A glutamate sits at the start of a surface loop on DNA-deoxyinosine glycosylase from Acholeplasmataceae bacterium, offering a negative charge beside two neighbouring helical stretches. That patch is the site for an 84-residue minibinder. Every structure and outcome here comes from computer prediction, with no experiment to confirm it.

The target, possibly one domain of the enzyme: MEKLFHPLPPVYDENTKVLILGSFPSVKSREAKFFYMNPKNRFFQVLSALLEENLVVASIEEKVRILLKHGIGIFDVIKSCKIKGSQDASITDVEVNDLETIIRETKVEKIFLNGNLAYKLFLKYFSQFSHIAHPLPSTSPANAQYNLSDLMEKWKVILK

The starting binder: QLSKRQRLLEIFDRMKKKNGGNLSAQDFFSIFYGPEEAAEYADQFKSVKDGVKDPKDLEEAVENDPEVKKMFDKLAKIFDEIEN

Computed backbone of the complex, before any changes:
Amino acid sequence: MEKLFHPLPPVYDENTKVLILGSFPSVKSREAKFFYMNPKNRFFQVLSALLEENLVVASIEEKVRILLKHGIGIFDVIKSCKIKGSQDASITDVEVNDLETIIRETKVEKIFLNGNLAYKLFLKYFSQFSHIAHPLPSTSPANAQYNLSDLMEKWKVILK
Amino acid sequence: QLSKRQRLLEIFDRMKKKNGGNLSAQDFFSIFYGPEEAAEYADQFKSVKDGVKDPKDLEEAVENDPEVKKMFDKLAKIFDEIEN
């Protein structure tokens, strides 16, 4: 198993109020060079419904513009790890991104963790921010228990 | 029911306006139906592509095409459940 490094820059600006964090990008997202690019991942469908925007068919440039317009930043907790394929359970040797700098450079009021692995790692390495950290059910297709309607119901809390 | 359909038509209209008026009904449904579910409704997506570009055209298609109605009402129910 090789060590992998997070290949994507974070999406945020000084006006970001909500930060959404996953664990580590999928194979398809790394290949497409953007977050949540597995076509079965419901992230952009959920946000499209909640924001009433078209994030699904939008270009990467438009996805970024729309996210920032709504005060939403995205990134992941893991900077580097050893992983087998896209299997979260195989993740070892974790090094985390410098999320503290992002939080200090923005107006972040709430942090939402997309899935349990991201949440557990965030609490482990960034416990000083636990009071603004909230878990959400994963938008990954691996979370088969949650259909789109279930995800939208849980994720609507991001619309402060 | 009528209020659920009216809400979904209003959502479609708002999203269309945010997309510079270029959001077709097919585009709208494609956002919310993932690739597996979209395959189930592939014929319905085709039937709305050529002339269904504003809320009135979509409402007419819903009234005149039982398969479009099924697809539309399913989505209307999803949005109604979120409002609760």

The glutamate is the target's E52, and the binder meets it with helix 1. Helix 2 lies near the target's Q45 and A49, and helix 5 reaches toward M152. Each trial makes its swaps in the baseline, the best binder so far, and is judged against it.

Could M15->E and F79->M boost binding to the target?

Result: No, they likely reduce it sharply. The binder's M15 rests against the target's E52, and F79 covers A49 and M152. The variant has no reliable placement, so its contacts are unknown. Putting one glutamate beside another plausibly causes repulsion, though losing the ring at 79 could matter too.

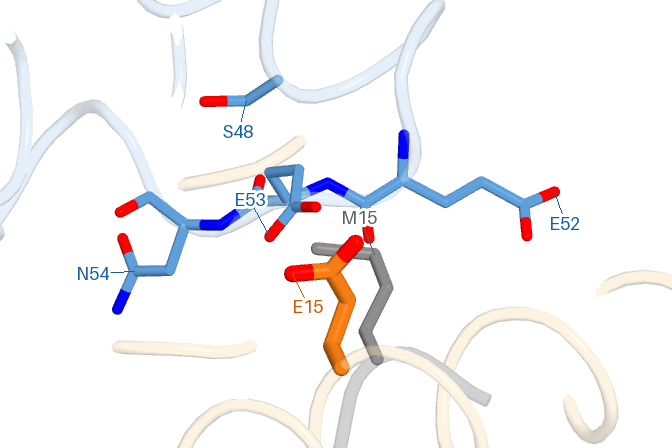
M15->E laid onto the baseline pose near target S48, E52, E53 and N54, with the old side chain gray, the new one orange and target residues blue. These views use one predicted model apiece and draw its polar contacts as dashes; the text goes by what most predictions agree on, which may be fewer bonds.

Do I31->D, F32->V, E36->Y and E81->Q hurt or help predicted binding?

Result: They hurt badly. In helix 2, I31 touches the target's N54 and V56, F32 touches A49, and both hydrogen-bond to Q45 through their backbones. E36 pairs with target K40, and E81 bonds to S149. No convincing complex emerges, perhaps because a charge and a smaller side chain disrupt helix 2's greasy face.

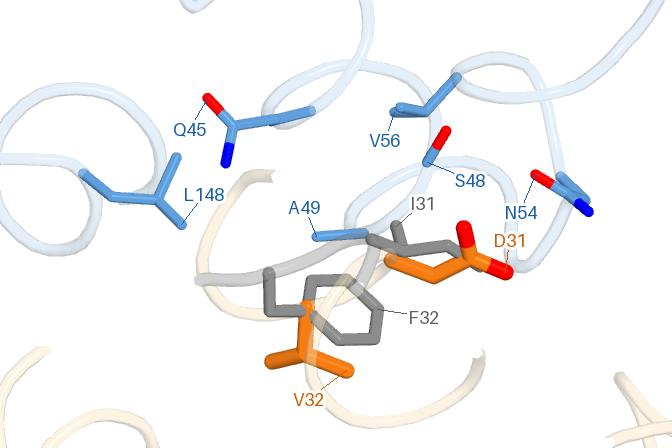
I31->D and F32->V laid onto the baseline pose near target Q45, A49, N54 and V56.

Does the variant with M15->L and F79->L gain or lose affinity?

Result: It is predicted to lose a great deal, and its position becomes uncertain. Both swaps stay hydrophobic, so greasiness alone seems insufficient. Branched leucine may fit poorly where flexible methionine meets the target's E52, or cover A49 and M152 less fully than a ring.

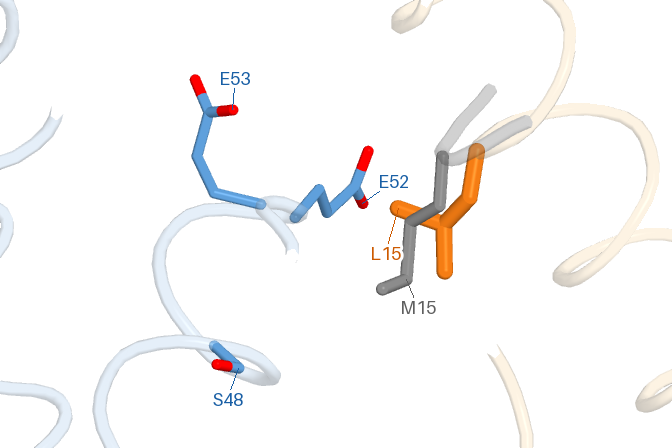
M15->L beside target S48, E52 and E53.

Which way do K18->S and I31->L shift affinity?

Result: Downward; it likely drops steeply, with no trustworthy pose. From helix 1, K18 hydrogen-bonds to the backbone of the target's L51 and E52, a reach serine probably cannot match. Leucine also moves the branch point of the side chain facing N54 and V56.

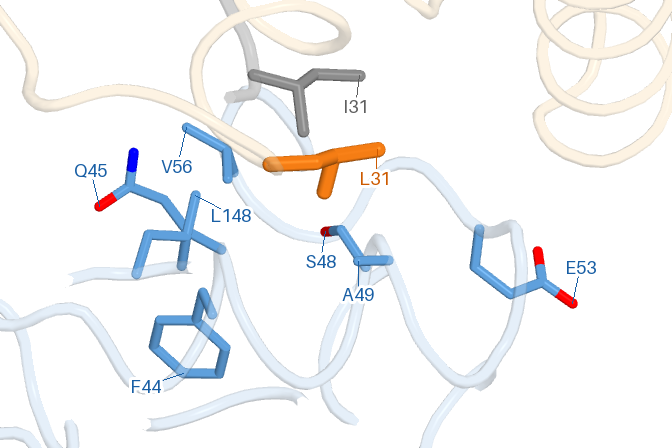
I31->L laid onto the baseline pose near target Q45, S48, A49 and V56.

Would we expect R14->Y, E36->F, F79->L and E81->M to weaken binding?

Result: Yes, much weaker binding is expected. The swaps remove the charges behind R14's salt bridge to the target's E52 and E36's to K40, along with E81's hydrogen-bonding group and F79's ring. The variant cannot be placed with confidence, and no single swap can be blamed.

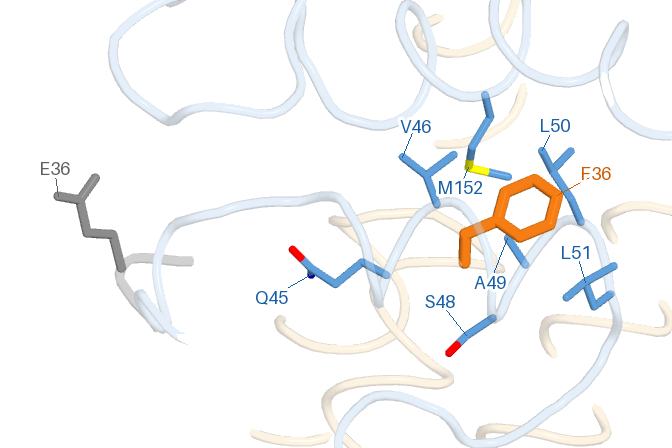
E36->F laid onto the baseline pose near target Q45, A49, L50 and M152.

Does the binder hold on more tightly with R14->K, K18->H, E36->P and F79->Y?

Result: Seemingly not; its predicted grip loosens greatly, and the pose is unresolved. Lysine keeps the charge facing the target's E52 but lacks arginine's forked tip, while histidine is shorter than K18. Proline may also disturb helix 3, and tyrosine brings a polar hydroxyl to a nonpolar contact.

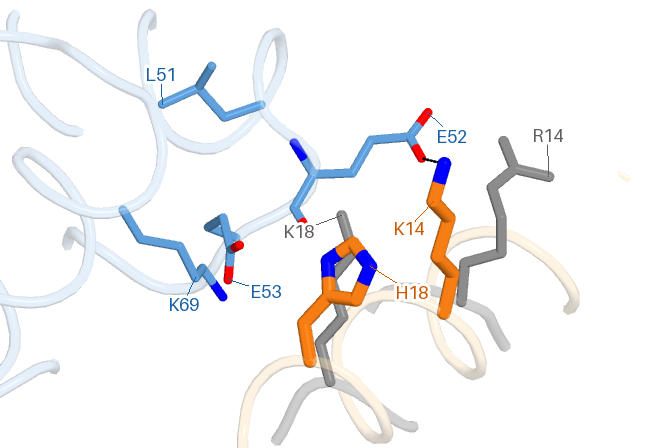
K18->H and R14->K beside target L51, E52, E53 and K69.

Could Y33->T and I82->F strengthen binding?

Result: No, they likely reduce it. Loop position 33 only grazes the target's Q45 with either residue. In helix 5, F82 still meets M152 but loses I82's backbone bond to K156. Elsewhere, K18 releases the E52 backbone and F32 leaves A49. New contacts with S48, N54 and V57 apparently fail to compensate.

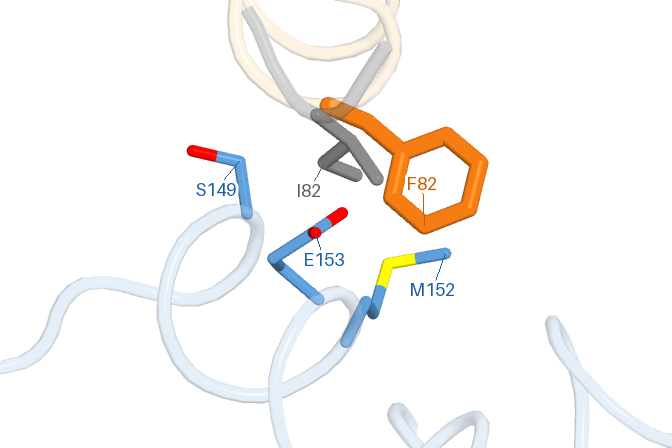
I82->F near target S149, M152 and E153, with the old binder laid onto the new pose.

Do N19->A and D27->Q help or hurt in the model?

Result: They help, and both enter the baseline. Neither position steadily touches the target before or after, but M15 gains contact with the target's E53. The effect is presumably indirect: alanine and glutamine both favor helices more than the residues they replace, which may steady helices 1 and 2.

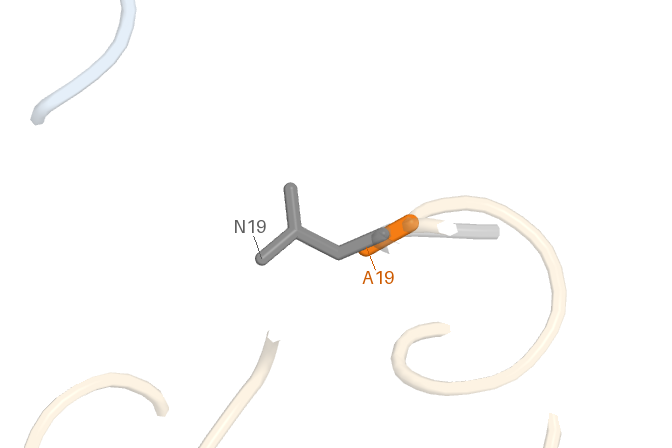
N19->A, with no target residue close enough to draw.

Is affinity gained or lost with I31->F, F32->M, F79->M and E83->G?

Result: A large loss is predicted, with no dependable pose. I31 sits against the target's N54 and V56, F32 against S48 and A49, and F79 against A49, so much of the hydrophobic face is reshaped at once. E83 has no lasting target contact, though glycine could fray helix 5.

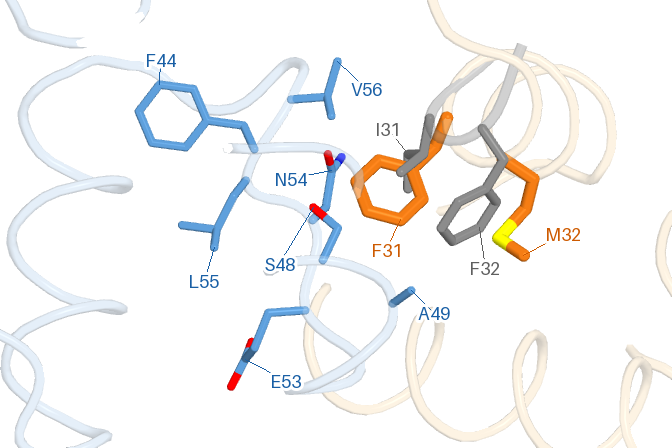
I31->F and F32->M laid onto the baseline pose near target S48, A49, N54 and V56.

In which direction do F29->M, Y33->F, G34->P and E81->A move affinity?

Result: Upward; it likely rises, and all four swaps carry forward. A81 trades E81's hydrogen bond to the target's S149 for contact with M152 and E153 and a backbone bond to K156. A small, neutral residue may let helix 5 settle closer to acidic E153, though that swap is not tested alone.

Position 29 stays off the interface, 33 still brushes Q45, and 34 draws away from it. The binder's K77, I78 and L23 gain contacts with S149, L148 and N54 respectively, while F32 lets go of S48 and its bond to Q45.

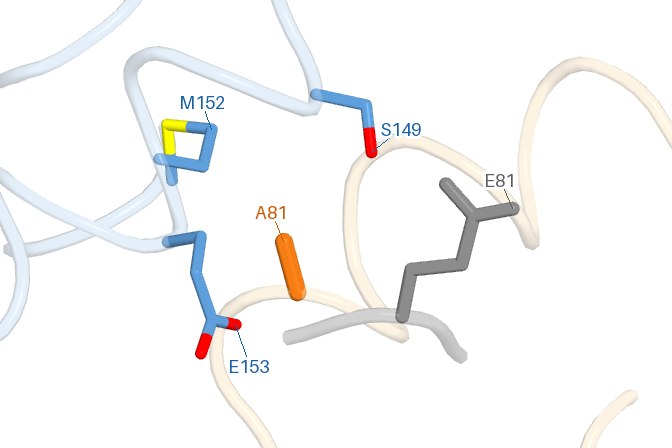
E81->A beside target S149, M152 and E153.

Should we anticipate weaker binding from R14->F, I31->A, F33->L and I82->R?

Result: Yes, far weaker binding is anticipated, and the model cannot settle on a complex. Phenylalanine cannot form a salt bridge with the target's E52, alanine offers little to N54 and V56, and arginine puts a charge where I82 meets nonpolar L50 and M152. F33 has only a glancing contact with Q45 to lose.

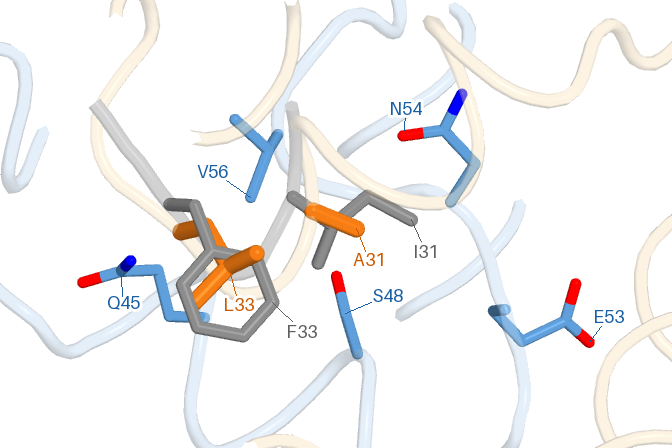
I31->A and F33->L laid onto the baseline pose near target Q45, S48, N54 and V56.

Do L8->V and L75->A tighten the binder's hold?

Result: Seemingly yes, by a large predicted margin, and this becomes the baseline. Neither site, in helices 1 and 5, has a steady target contact in either form. Smaller side chains may let the binder's helices resettle, though the contacts don't establish why.

K18 gains a salt bridge to the target's E53, Q27 reaches V57, and S30's backbone bonds to Q45. Meanwhile, I31 leaves N54 and V56, and F32 leaves A49.

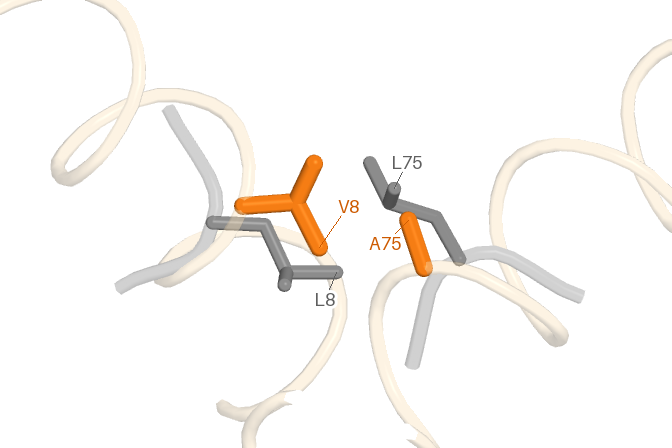
L8->V and L75->A, with no target residue close enough to draw.

Could L23->V, Q27->H, F32->L and A81->S improve binding?

Result: No, it likely falls sharply. V23 still touches the target's N54, H27 still touches V57, and L32 skims Q45 and L148 as F32 does. The more polar S81 keeps the backbone bond to K156 but loses E153. Elsewhere, M15 leaves E53, K77 leaves S149, and I31 replaces S30 at V56. These modest shifts don't fully explain so large a drop.

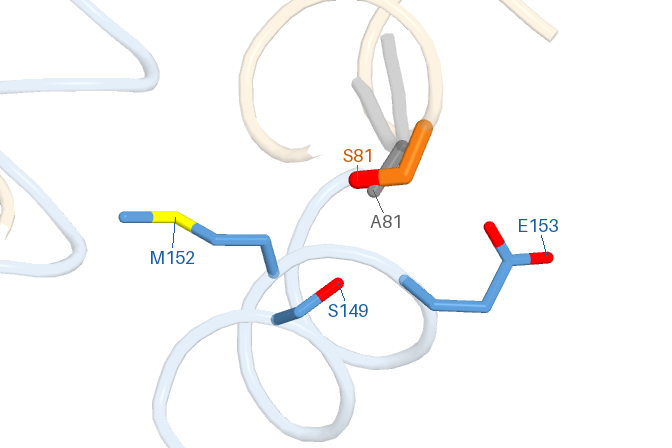
A81->S beside target S149, M152 and E153.

Are F32->I and F79->P predicted to help or hurt?

Result: They hurt greatly, leaving no credible pose. F32 now only brushes the target's Q45 and L148, though its ring may support the binder's fold. Proline removes the ring that meets A49 and probably kinks helix 5, since it cannot donate a backbone hydrogen bond.

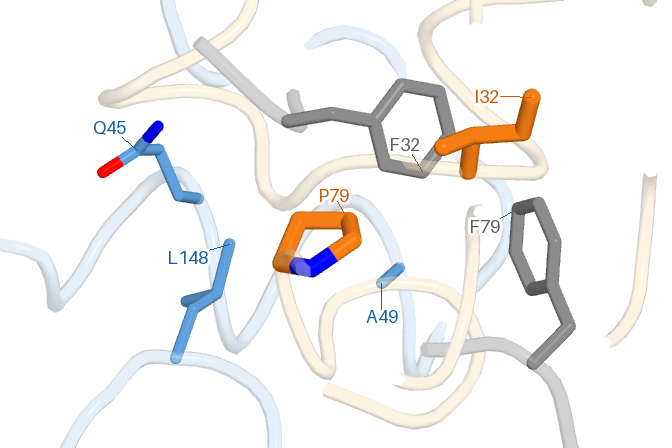
F32->I and F79->P laid onto the baseline pose near target Q45, A49 and L148.

Does the variant with K18->F and I78->L gain affinity or lose it?

Result: It is computed to lose heavily, and its placement is doubtful. A phenyl ring can supply neither K18's bonds to the target's L51 and E52 backbone nor its salt bridge to E53. Leucine may also fit less snugly where I78 nestles against L148, S149 and M152.

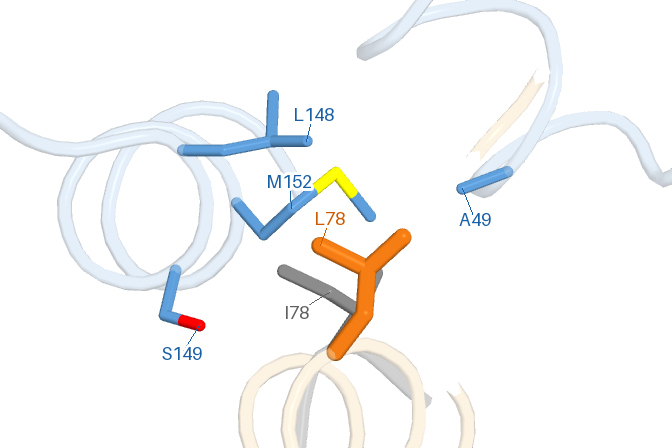
I78->L beside target A49, L148, S149 and M152.

Where do K18->H and F79->M send affinity?

Result: Downward; a large drop is likely. Histidine, shorter and mostly neutral, keeps none of K18's bonds to the target's L51, E52 and E53. M79 only skims A49, where F79 sits firmly. The binder's I11 also loses E52, and a new backbone bond from F33 to Q45 seems poor compensation.

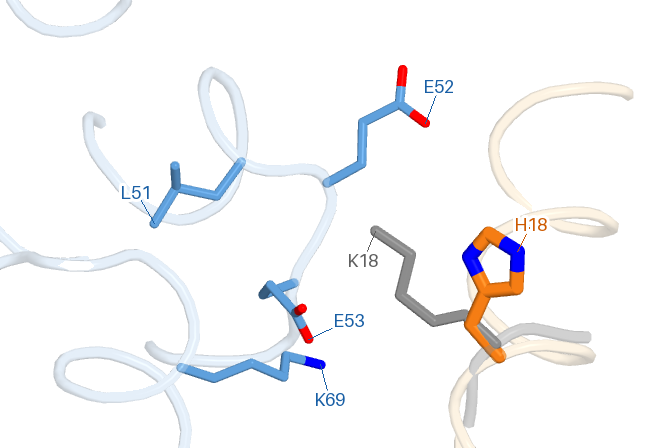
K18->H beside target L51, E52, E53 and K69.

Would one expect R14->M and P34->L to bind less well than the baseline?

Result: Yes, much weaker binding is expected, with no clear pose. Methionine is long but uncharged, so it cannot keep the salt bridge to the target's E52. P34 makes no steady target contact, though replacing it could loosen the binder's loop.

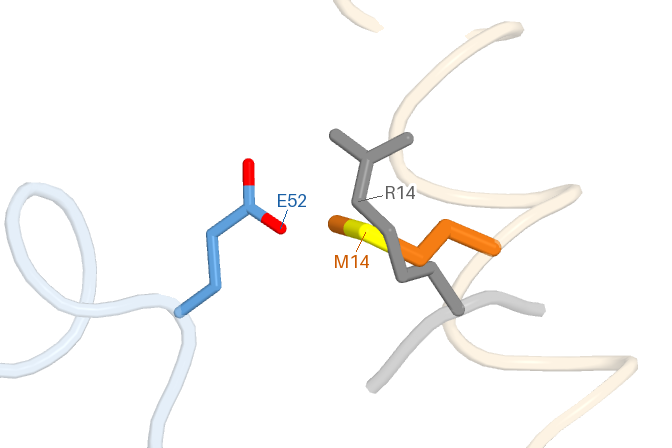
R14->M laid onto the baseline pose near target E52.

Is the grip any tighter with R14->H and I31->V?

Result: Seemingly not; the modelled grip loosens greatly. V31 keeps I31's backbone bond to the target's Q45 and its contacts with S48 and A49, although neighbouring S30 loses V56. H14 makes only faint contact with E52, so the missing salt bridge is the likelier cause.

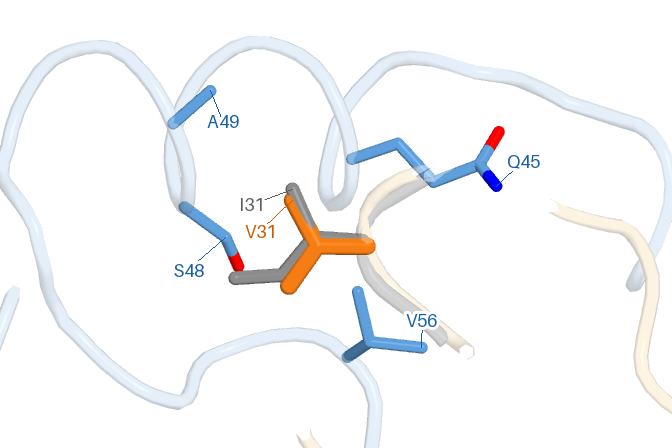
I31->V beside target Q45, S48, A49 and V56.

The best design is the baseline formed in trial 12, carrying L8->V, N19->A, D27->Q, F29->M, Y33->F, G34->P, L75->A and E81->A. It is predicted to bind far better than the start, with a confidently modelled interface.

The final binder: QLSKRQRVLEIFDRMKKKAGGNLSAQQFMSIFFPPEEAAEYADQFKSVKDGVKDPKDLEEAVENDPEVKKMFDKAAKIFDAIEN

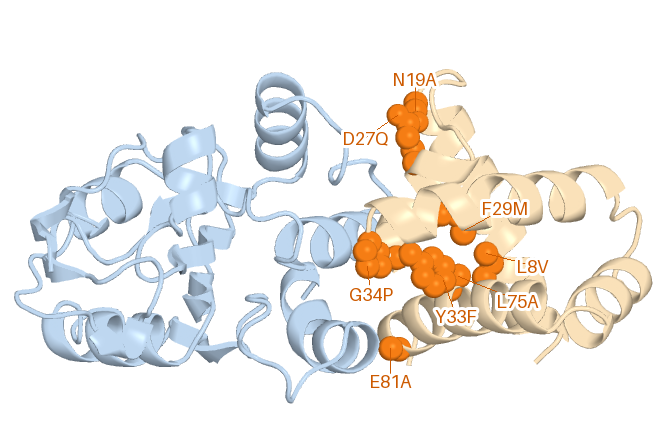
The final complex, with the target pale blue, the binder pale orange and side chains that differ from the start as orange spheres.

So what does this target want? Swaps always come in groups here, so each preference is an inference. The predictions favor long, positive side chains at the acidic loop: binder R14 pairing with target E52, and K18 reaching E53 and the L51 and E52 backbone. I11 and M15 add nonpolar contact alongside.

They also favor a closely fitted hydrophobic face, with binder I31 at S48 and A49, F79 at A49, I78 at L148, S149 and M152, and I82 at A49, L50 and M152. Small, neutral A81 suits the approach to E153. Backbone bonds run from S30 and I31 to target Q45, and from A81 and N84 to K156, while L23 and Q27 meet N54 and V57.

The predictions argue against shortening or neutralizing R14 and K18, adding charge to the hydrophobic face, or giving up the rings of F32 and F79. Even conservative swaps at those positions appear only in losing variants. What they favor is keeping these anchors and tuning the residues around and behind them, since all but one of the retained swaps fall at positions with little or no target contact when swapped.